The target is the UbiC transcription regulator-associated domain-containing protein.

Target sequence: MLCVRKTIWMDDAPIMHDTTYLSPDIGNEVVDEFGERFVVDALVRHSIHVTKTHLVIDAAPASAEVEEIFGIPNGYPMLRRLYRMVTSDPGITVYGVLQAPFDRLACTVDFP

Starting nanobody, numbered sequentially along its chain: EVQLVESGGGLVQAGGSLRLSCVASGITFIMISMAWYRQPPGNERDWVATIFFDKLKYADSVKGRFTVSRDNAKNTLYLQMNSLEPEDTATYYCWDDTLLIWGQGTLVTVSS

A model of the two together, with the target as the first chain:
Amino acid sequence: MLCVRKTIWMDDAPIMHDTTYLSPDIGNEVVDEFGERFVVDALVRHSIHVTKTHLVIDAAPASAEVEEIFGIPNGYPMLRRLYRMVTSDPGITVYGVLQAPFDRLACTVDFP
Amino acid sequence: EVQLVESGGGLVQAGGSLRLSCVASGITFIMISMAWYRQPPGNERDWVATIFFDKLKYADSVKGRFTVSRDNAKNTLYLQMNSLEPEDTATYYCWDDTLLIWGQGTLVTVSS
């Protein structure tokens, strides 16, 4: 299982941290492009299309690594987006965890 | 179900303009991280433009001609396309990088 971690910054402050896990069959060339790009952009450039996505939105206390990245107190509440993307290549699945301190990102839901 | 629906495509002469819309329906999030892609006939899907919070990025081939904007009150992402060229002929797709889903696409044909 290949793992890519990146921290997303805005105005010199970290706002989100994304940990992406990739099927080993995806190849190192695709992994090398995950740096500064959306994951989907790297997939598309290699002719791999997301066909189905499963999301979980939850909350959890920050780990020590995440505390250091964001400069936040021990156990600070984190908003998390857990995701699994099924692709056009049946041997390739992408999943991961996007985290943000609870006061830097919000989810809103509109009901009819 | 959550859906992205693109509209505004059609046939236009070179030098003309079109505005594409991408409307999110169902249970949706605020459009924080969105992108436009296009797939020319017989070719791979290519990145066009990204909106991430207040940051905009454009592919070199469309800089100065295309503008991305959004209206969060209407859950709508826009792509204003000016000075259209035959090479802009493609099916245009919107991508929601929060929900990790594609729209169904809208066809733009630019004739000489």

All structures and outcomes described here are predictions from a structural model, and none has been checked by experiment.

Relative to the starting design, Phe29Tyr + Leu100Gln makes the predicted interaction with the target much weaker. At the outset, binder Phe29 rests against target Ile57 and Cys107, while binder Leu100, in CDR3, sits among target Thr53, Leu55, Arg81, Tyr83 and Met85. Both changes bring polar groups into largely nonpolar contacts, a plausible cost, but the variant cannot be placed reliably enough to confirm it.

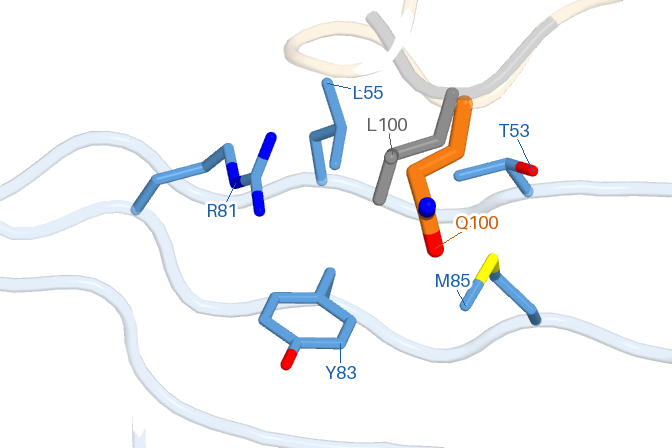
Leu100Gln laid onto the earlier pose near target Thr53, Leu55, Arg81, Tyr83 and Met85, with the old side chain gray, the new one orange and target residues blue. Here and below, any dashes link polar atoms that lie close in one sampled model; some don't hold up in repeat predictions, and the text doesn't count them.

With Phe53Leu + Leu100Ser in place, the binder is predicted to hold the target more loosely. Binder Phe53, in CDR2, originally touches target Met10 and Ile15. The new pose is uncertain, though serine seems too short and polar to replace leucine's packing. The starting design remains the current lead.

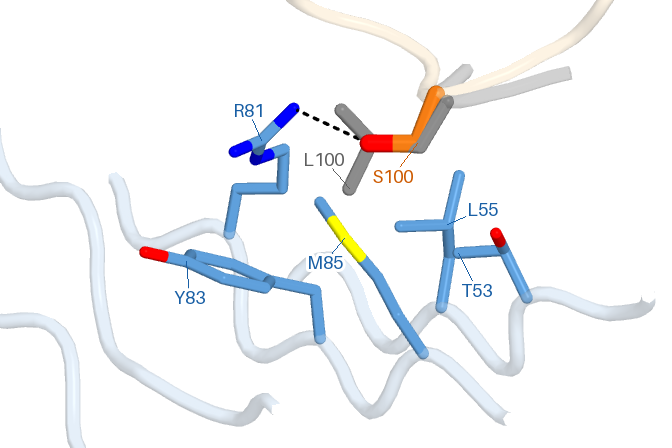
Leu100Ser beside target Thr53, Leu55, Arg81, Tyr83 and Met85.

Applied to this binder, Phe52Asn is predicted to benefit binding, and the variant becomes the current lead. The CDR2 phenylalanine lies against target Ile8, Ile15 and Met16, whereas asparagine only grazes Ile8 and Phe38. Binder Leu100 also leaves target Leu55, but binder Ile32 now reaches target Met16, and binder Ser33 reaches target Phe38. Removing the rigid ring may let CDR1 settle closer.

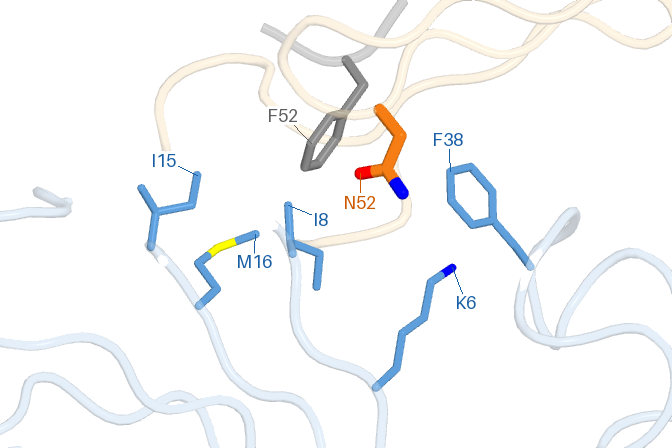
Phe52Asn among target Lys6, Ile8, Ile15, Met16 and Phe38.

The next trial alters the binder by Ser33Gly. Its predicted grip stays about as it was, and the change is not kept. Glycine gives up most of serine's contact with target Phe38, and binder Tyr37 loses its hydrogen bond to target Asp41. Gains elsewhere may compensate: binder Glu44 bonds to target Ser47, and binder Phe53 meets target Ile8 and Met16.

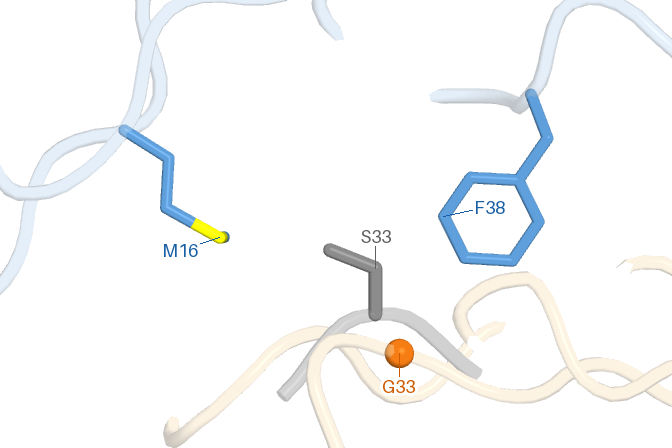
Ser33Gly near target Met16 and Phe38.

All told, the Ile32Tyr variant is expected to bind much like the current lead, which stays. In CDR1, isoleucine touches target Ile15 and Met16, while the longer tyrosine reaches Leu105 instead. Binder Phe53 again picks up target Ile8 and Met16, so this looks like an even exchange of hydrophobic contacts.

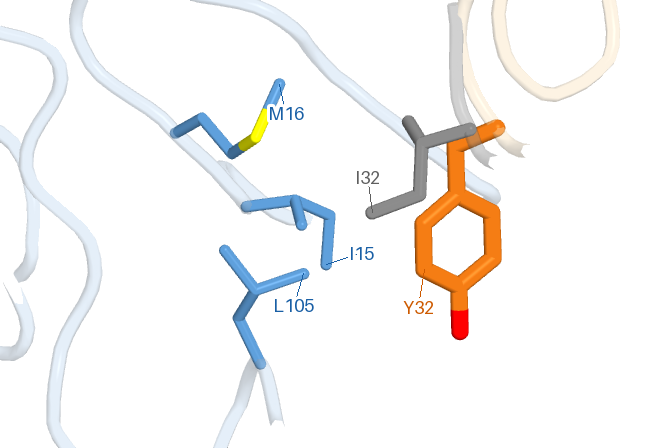
Ile32Tyr with target Ile15, Met16 and Leu105.

Relative to the current lead, Ser33Arg + Phe53Leu makes the modelled interaction stronger, and both changes are carried forward. Arginine keeps the contact with target Phe38, stretches along Ile8 and Met16, and forms a salt bridge with Asp18. Its long hydrocarbon stem and positive tip suit a greasy patch bordered by an acid. Leucine keeps phenylalanine's contact with target Met10 and trades Trp9 for Ile8, Ile15 and Met16. Nearby, binder Asp54 and Lys55 gain hydrogen bonds to the target backbone. Because the changes arrive together, neither can claim the gain alone.

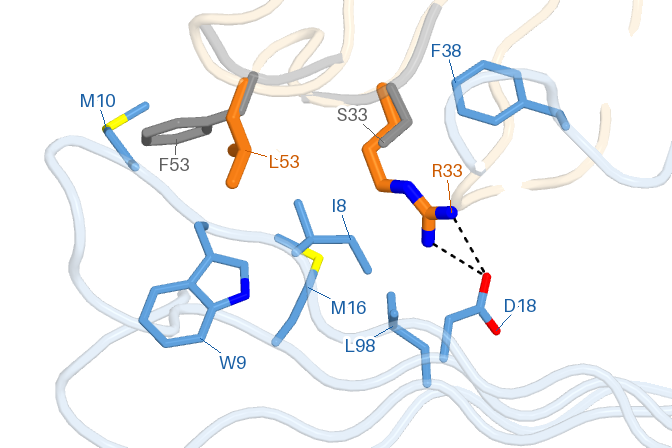
Ser33Arg + Phe53Leu among target Ile8, Trp9, Met10, Met16, Asp18 and Phe38.

Once Ile32Val + Asp97Tyr is introduced, the binder is predicted to bind far more loosely. In the current lead, binder Ile32 touches target Met16, and binder Asp97 lies against target Phe38 while its backbone bonds to Arg81. Removing a negative charge near target Asp18 might look attractive, but tyrosine could crowd this part of CDR3. With no dependable pose for the variant, that remains a guess.

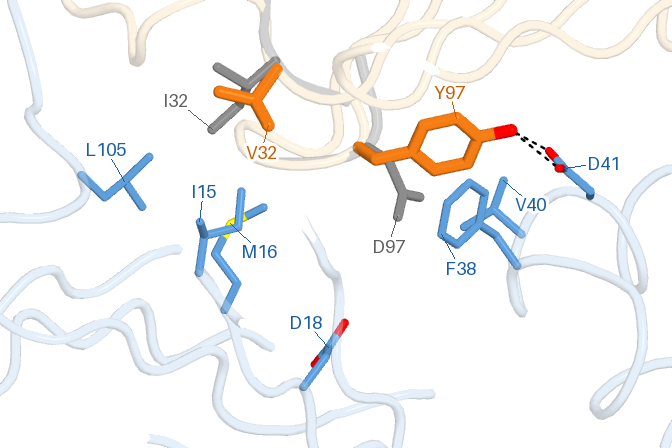
Ile32Val + Asp97Tyr with target Ile15, Met16, Asp18, Phe38 and their neighbours.

Leu53Phe + Asp97Gln is predicted to be strongly detrimental to binding. It restores the ring where binder Leu53 meets target Ile8, Met10, Ile15 and Met16, and replaces the CDR3 aspartate with a longer, neutral amide. Again the new contacts are unknown. Both large losses from this lead involve binder Asp97, which suggests that it matters, although neither trial isolates it.

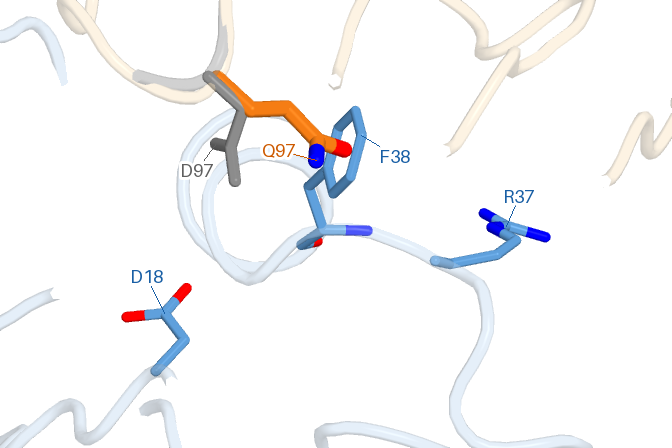
Asp97Gln laid onto the earlier pose near target Asp18, Arg37 and Phe38.

The binder is next altered by Leu53Gly + Thr98Leu. Its predicted grip tightens, and this becomes the current lead. Glycine surrenders most of leucine's packing, yet neighbouring binder Asp54 gains a backbone-to-backbone hydrogen bond with target Trp9, as binder Lys55 loses its bond there. In CDR3, the new leucine retains the backbone bond to target Arg81 and adds hydrophobic contact with Met16 and the target's own Leu98. The benefit could come from a more flexible CDR2, a better-packed CDR3, or both.

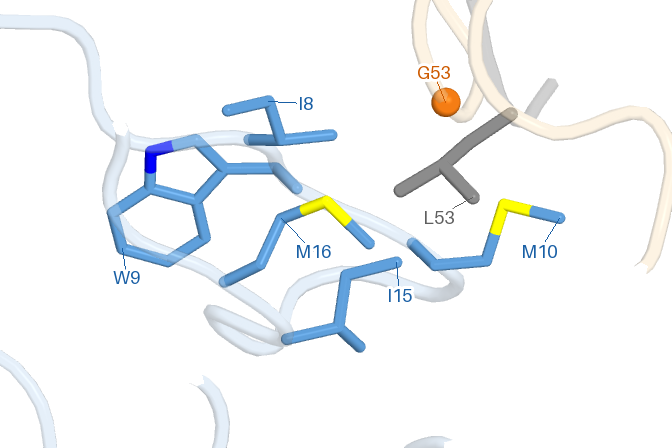
Leu53Gly beside target Ile8, Trp9, Met10, Ile15 and Met16.

Overall, the Gly26Ala + Leu100Phe variant is computed to bind more weakly. Alanine preserves glycine's backbone bond with target Asp110. Phenylalanine stays on target Tyr83 and Met85 but exchanges Thr53 for Leu55 and Arg81. Farther away, binder Arg33 loses packing against target Asp18 and binder Trp47 leaves target Arg37, although binder Lys57 gains a salt bridge with target Glu36. The added bulk may shift how the whole binder sits.

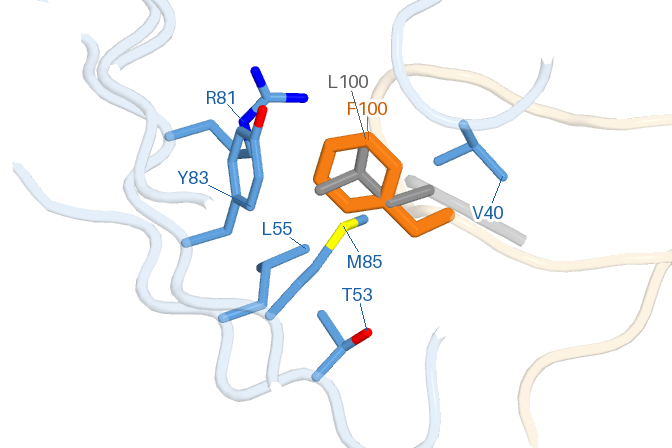
Leu100Phe among target Thr53, Leu55, Arg81, Tyr83 and Met85.

Compared with the current lead, Gly26Ile + Gly53Gln weakens the predicted interaction. The backbone bond to target Asp110 survives, and glutamine adds contact with target Ile8 and a hydrogen bond to the Trp9 backbone. However, binder Ile32 slides from target Ile15 and Met16 to Ile8, and binder Arg33 also leaves Met16. The local gains seem to be outweighed by disturbed CDR1 packing.

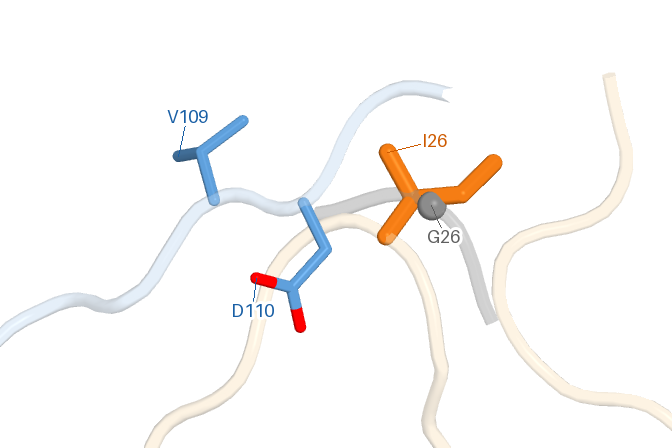
Gly26Ile near target Val109 and Asp110.

With Asn52Met introduced, the binder is expected to bind about as before, so asparagine stays. Methionine keeps target Phe38 and adds Ile8, but binder Arg33 loses Ile8, and other contacts slip in CDR1 and CDR3. This position apparently accepts a small amide or a flexible nonpolar chain.

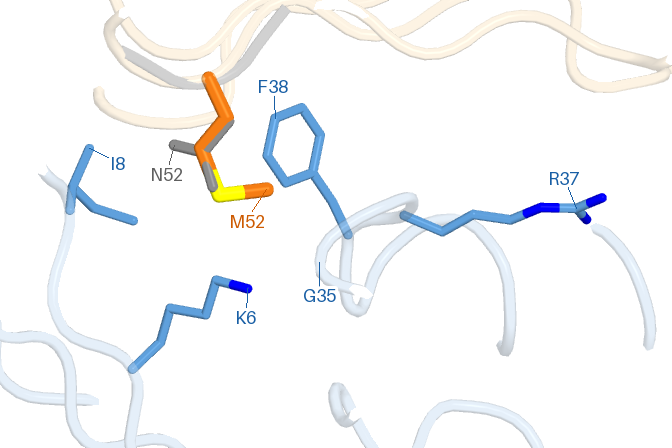
Asn52Met with target Lys6, Ile8, Gly35, Arg37 and Phe38.

Applied to the current lead, Thr28Met is predicted to be roughly neutral and is not retained. This CDR1 residue pairs with target Thr108 through its backbone, which either side chain allows. The variant adds another backbone bond to Thr108, while binder Ile27 loses target Cys107, perhaps an even trade.

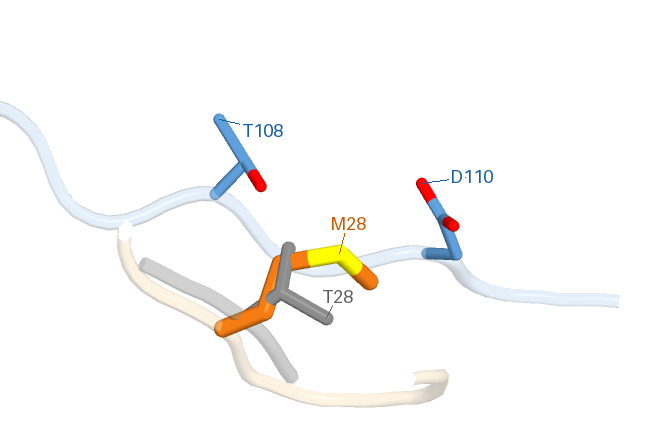
Thr28Met beside target Thr108 and Asp110.

The following trial introduces Lys57Asn. The binder's predicted grip is tightened, and the change joins the current lead. In CDR2, both lysine and asparagine rest against target Glu36, so the contacts do not explain the improvement. A positive charge beside an acid is evidently not always the favored choice.

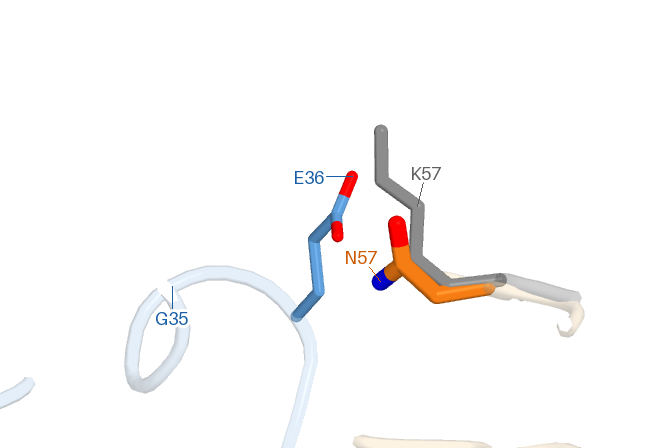
Lys57Asn near target Gly35 and Glu36.

Taken together, Ile27Tyr + Ala35Tyr gives a variant predicted to bind far more weakly. Binder Ile27 fits against target Cys107 and Val109, whereas tyrosine only skims that stretch. Binder Ala35 sits on target Phe38, but its replacement meets Val40 instead. Binder Phe29 also loses target Ile57, binder Arg33 loses target Phe38, and binder Thr50 loses its bond to target Glu36. One or both rings probably wedge the surfaces apart.

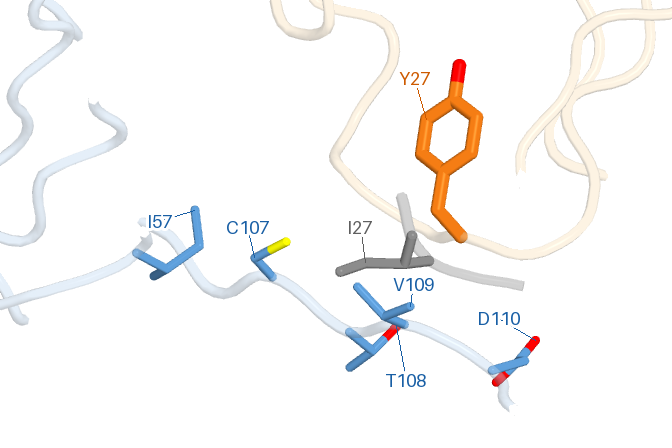
Ile27Tyr with target Ile57, Cys107, Thr108, Val109 and Asp110.

Relative to the current lead, Trp95Arg + Asp97Ser makes the computed interaction much weaker. Binder Trp95 covers target Phe38 and Val40, a nonpolar surface that arginine hardly reaches. Serine preserves aspartate's packing and backbone bond, but binder Arg33 loses packing against target Ile8 and Asp18 and now lies near target Arg81. The aspartate may have been buffering these two positive charges, though the missing tryptophan could also account for the loss.

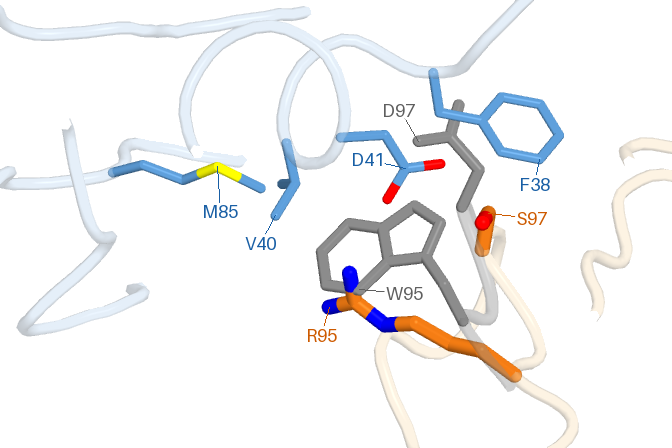
Trp95Arg + Asp97Ser among target Phe38, Val40, Asp41 and Met85.

Once Leu98Val + Leu99Ile is made, predicted binding is much as before, and the current lead stands. Valine loses target Met16 but keeps target Leu98 and the backbone bond to Arg81. Either residue at binder position 99 merely brushes target Leu55. These conservative swaps appear tolerated, even though binder Ile32 and Asn52 shed some packing.

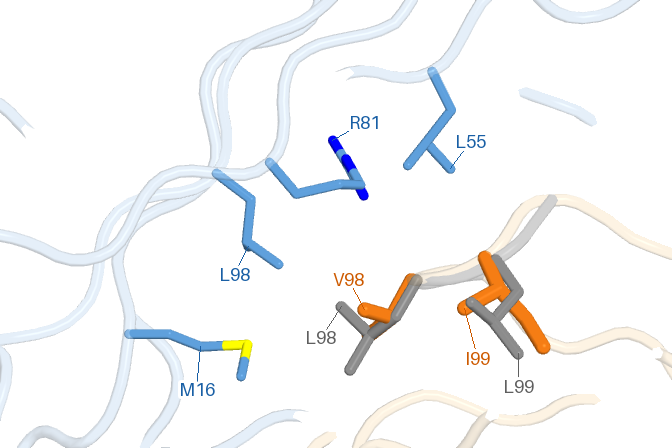
Leu98Val + Leu99Ile near target Met16, Leu55, Arg81 and Leu98.

Applied to this binder, Phe29Gly + Arg33Ala is predicted to be about neutral and is not carried forward. Glycine abandons most of phenylalanine's contact with target Ile57, Leu105, Ala106 and Cys107. Alanine keeps only target Phe38, losing the Asp18 salt bridge. The contacts do not explain why this costs so little, and the result warns against assuming that a well-connected side chain is indispensable.

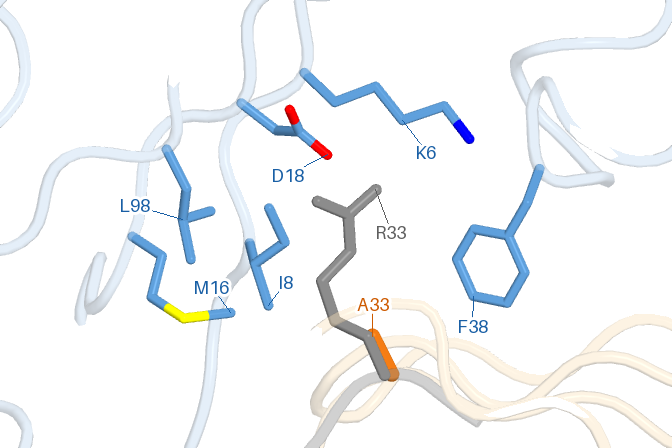
Arg33Ala among target Lys6, Ile8, Met16, Asp18, Phe38 and Leu98.

The best design overall carries Ser33Arg + Phe52Asn + Phe53Gly + Lys57Asn + Thr98Leu and is predicted to bind far more strongly than the starting nanobody.

Final sequence: EVQLVESGGGLVQAGGSLRLSCVASGITFIMIRMAWYRQPPGNERDWVATINGDKLNYADSVKGRFTVSRDNAKNTLYLQMNSLEPEDTATYYCWDDLLLIWGQGTLVTVSS

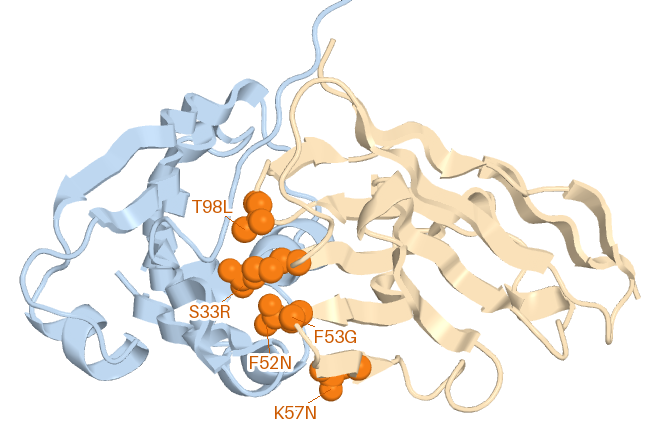
The final complex, with the target pale blue, the binder pale orange and the side chains that differ from the start as orange spheres.

The predictions favor a binder that covers this target's hydrophobic surface without crowding it. Around target Phe38 and Val40, that means a small residue at binder position 35, tryptophan at 95 and aspartate at 97. Leucine is favored at binder position 100, against target Tyr83 and Met85, and isoleucine at 27, against target Cys107 and Val109. These preferences are inferred from paired changes. Binder position 98 accepts leucine or valine, and position 32 isoleucine or tyrosine.

Backbone hydrogen bonds from binder positions 26, 28 and 54 complete the modelled interface, with glycine at 26 and 53 in the favored combination. The clearest single gains come from asparagine at binder positions 52 and 57, with methionine serving about equally at 52. Binder Phe29 and Arg33 fit well but can be trimmed together with little predicted effect. The choices to avoid are phenylalanine at binder position 52 and, on the evidence of paired changes, bulky rings at 27 and 35, arginine at 95, polar or aromatic replacements at 100, and removal of the acid at 97.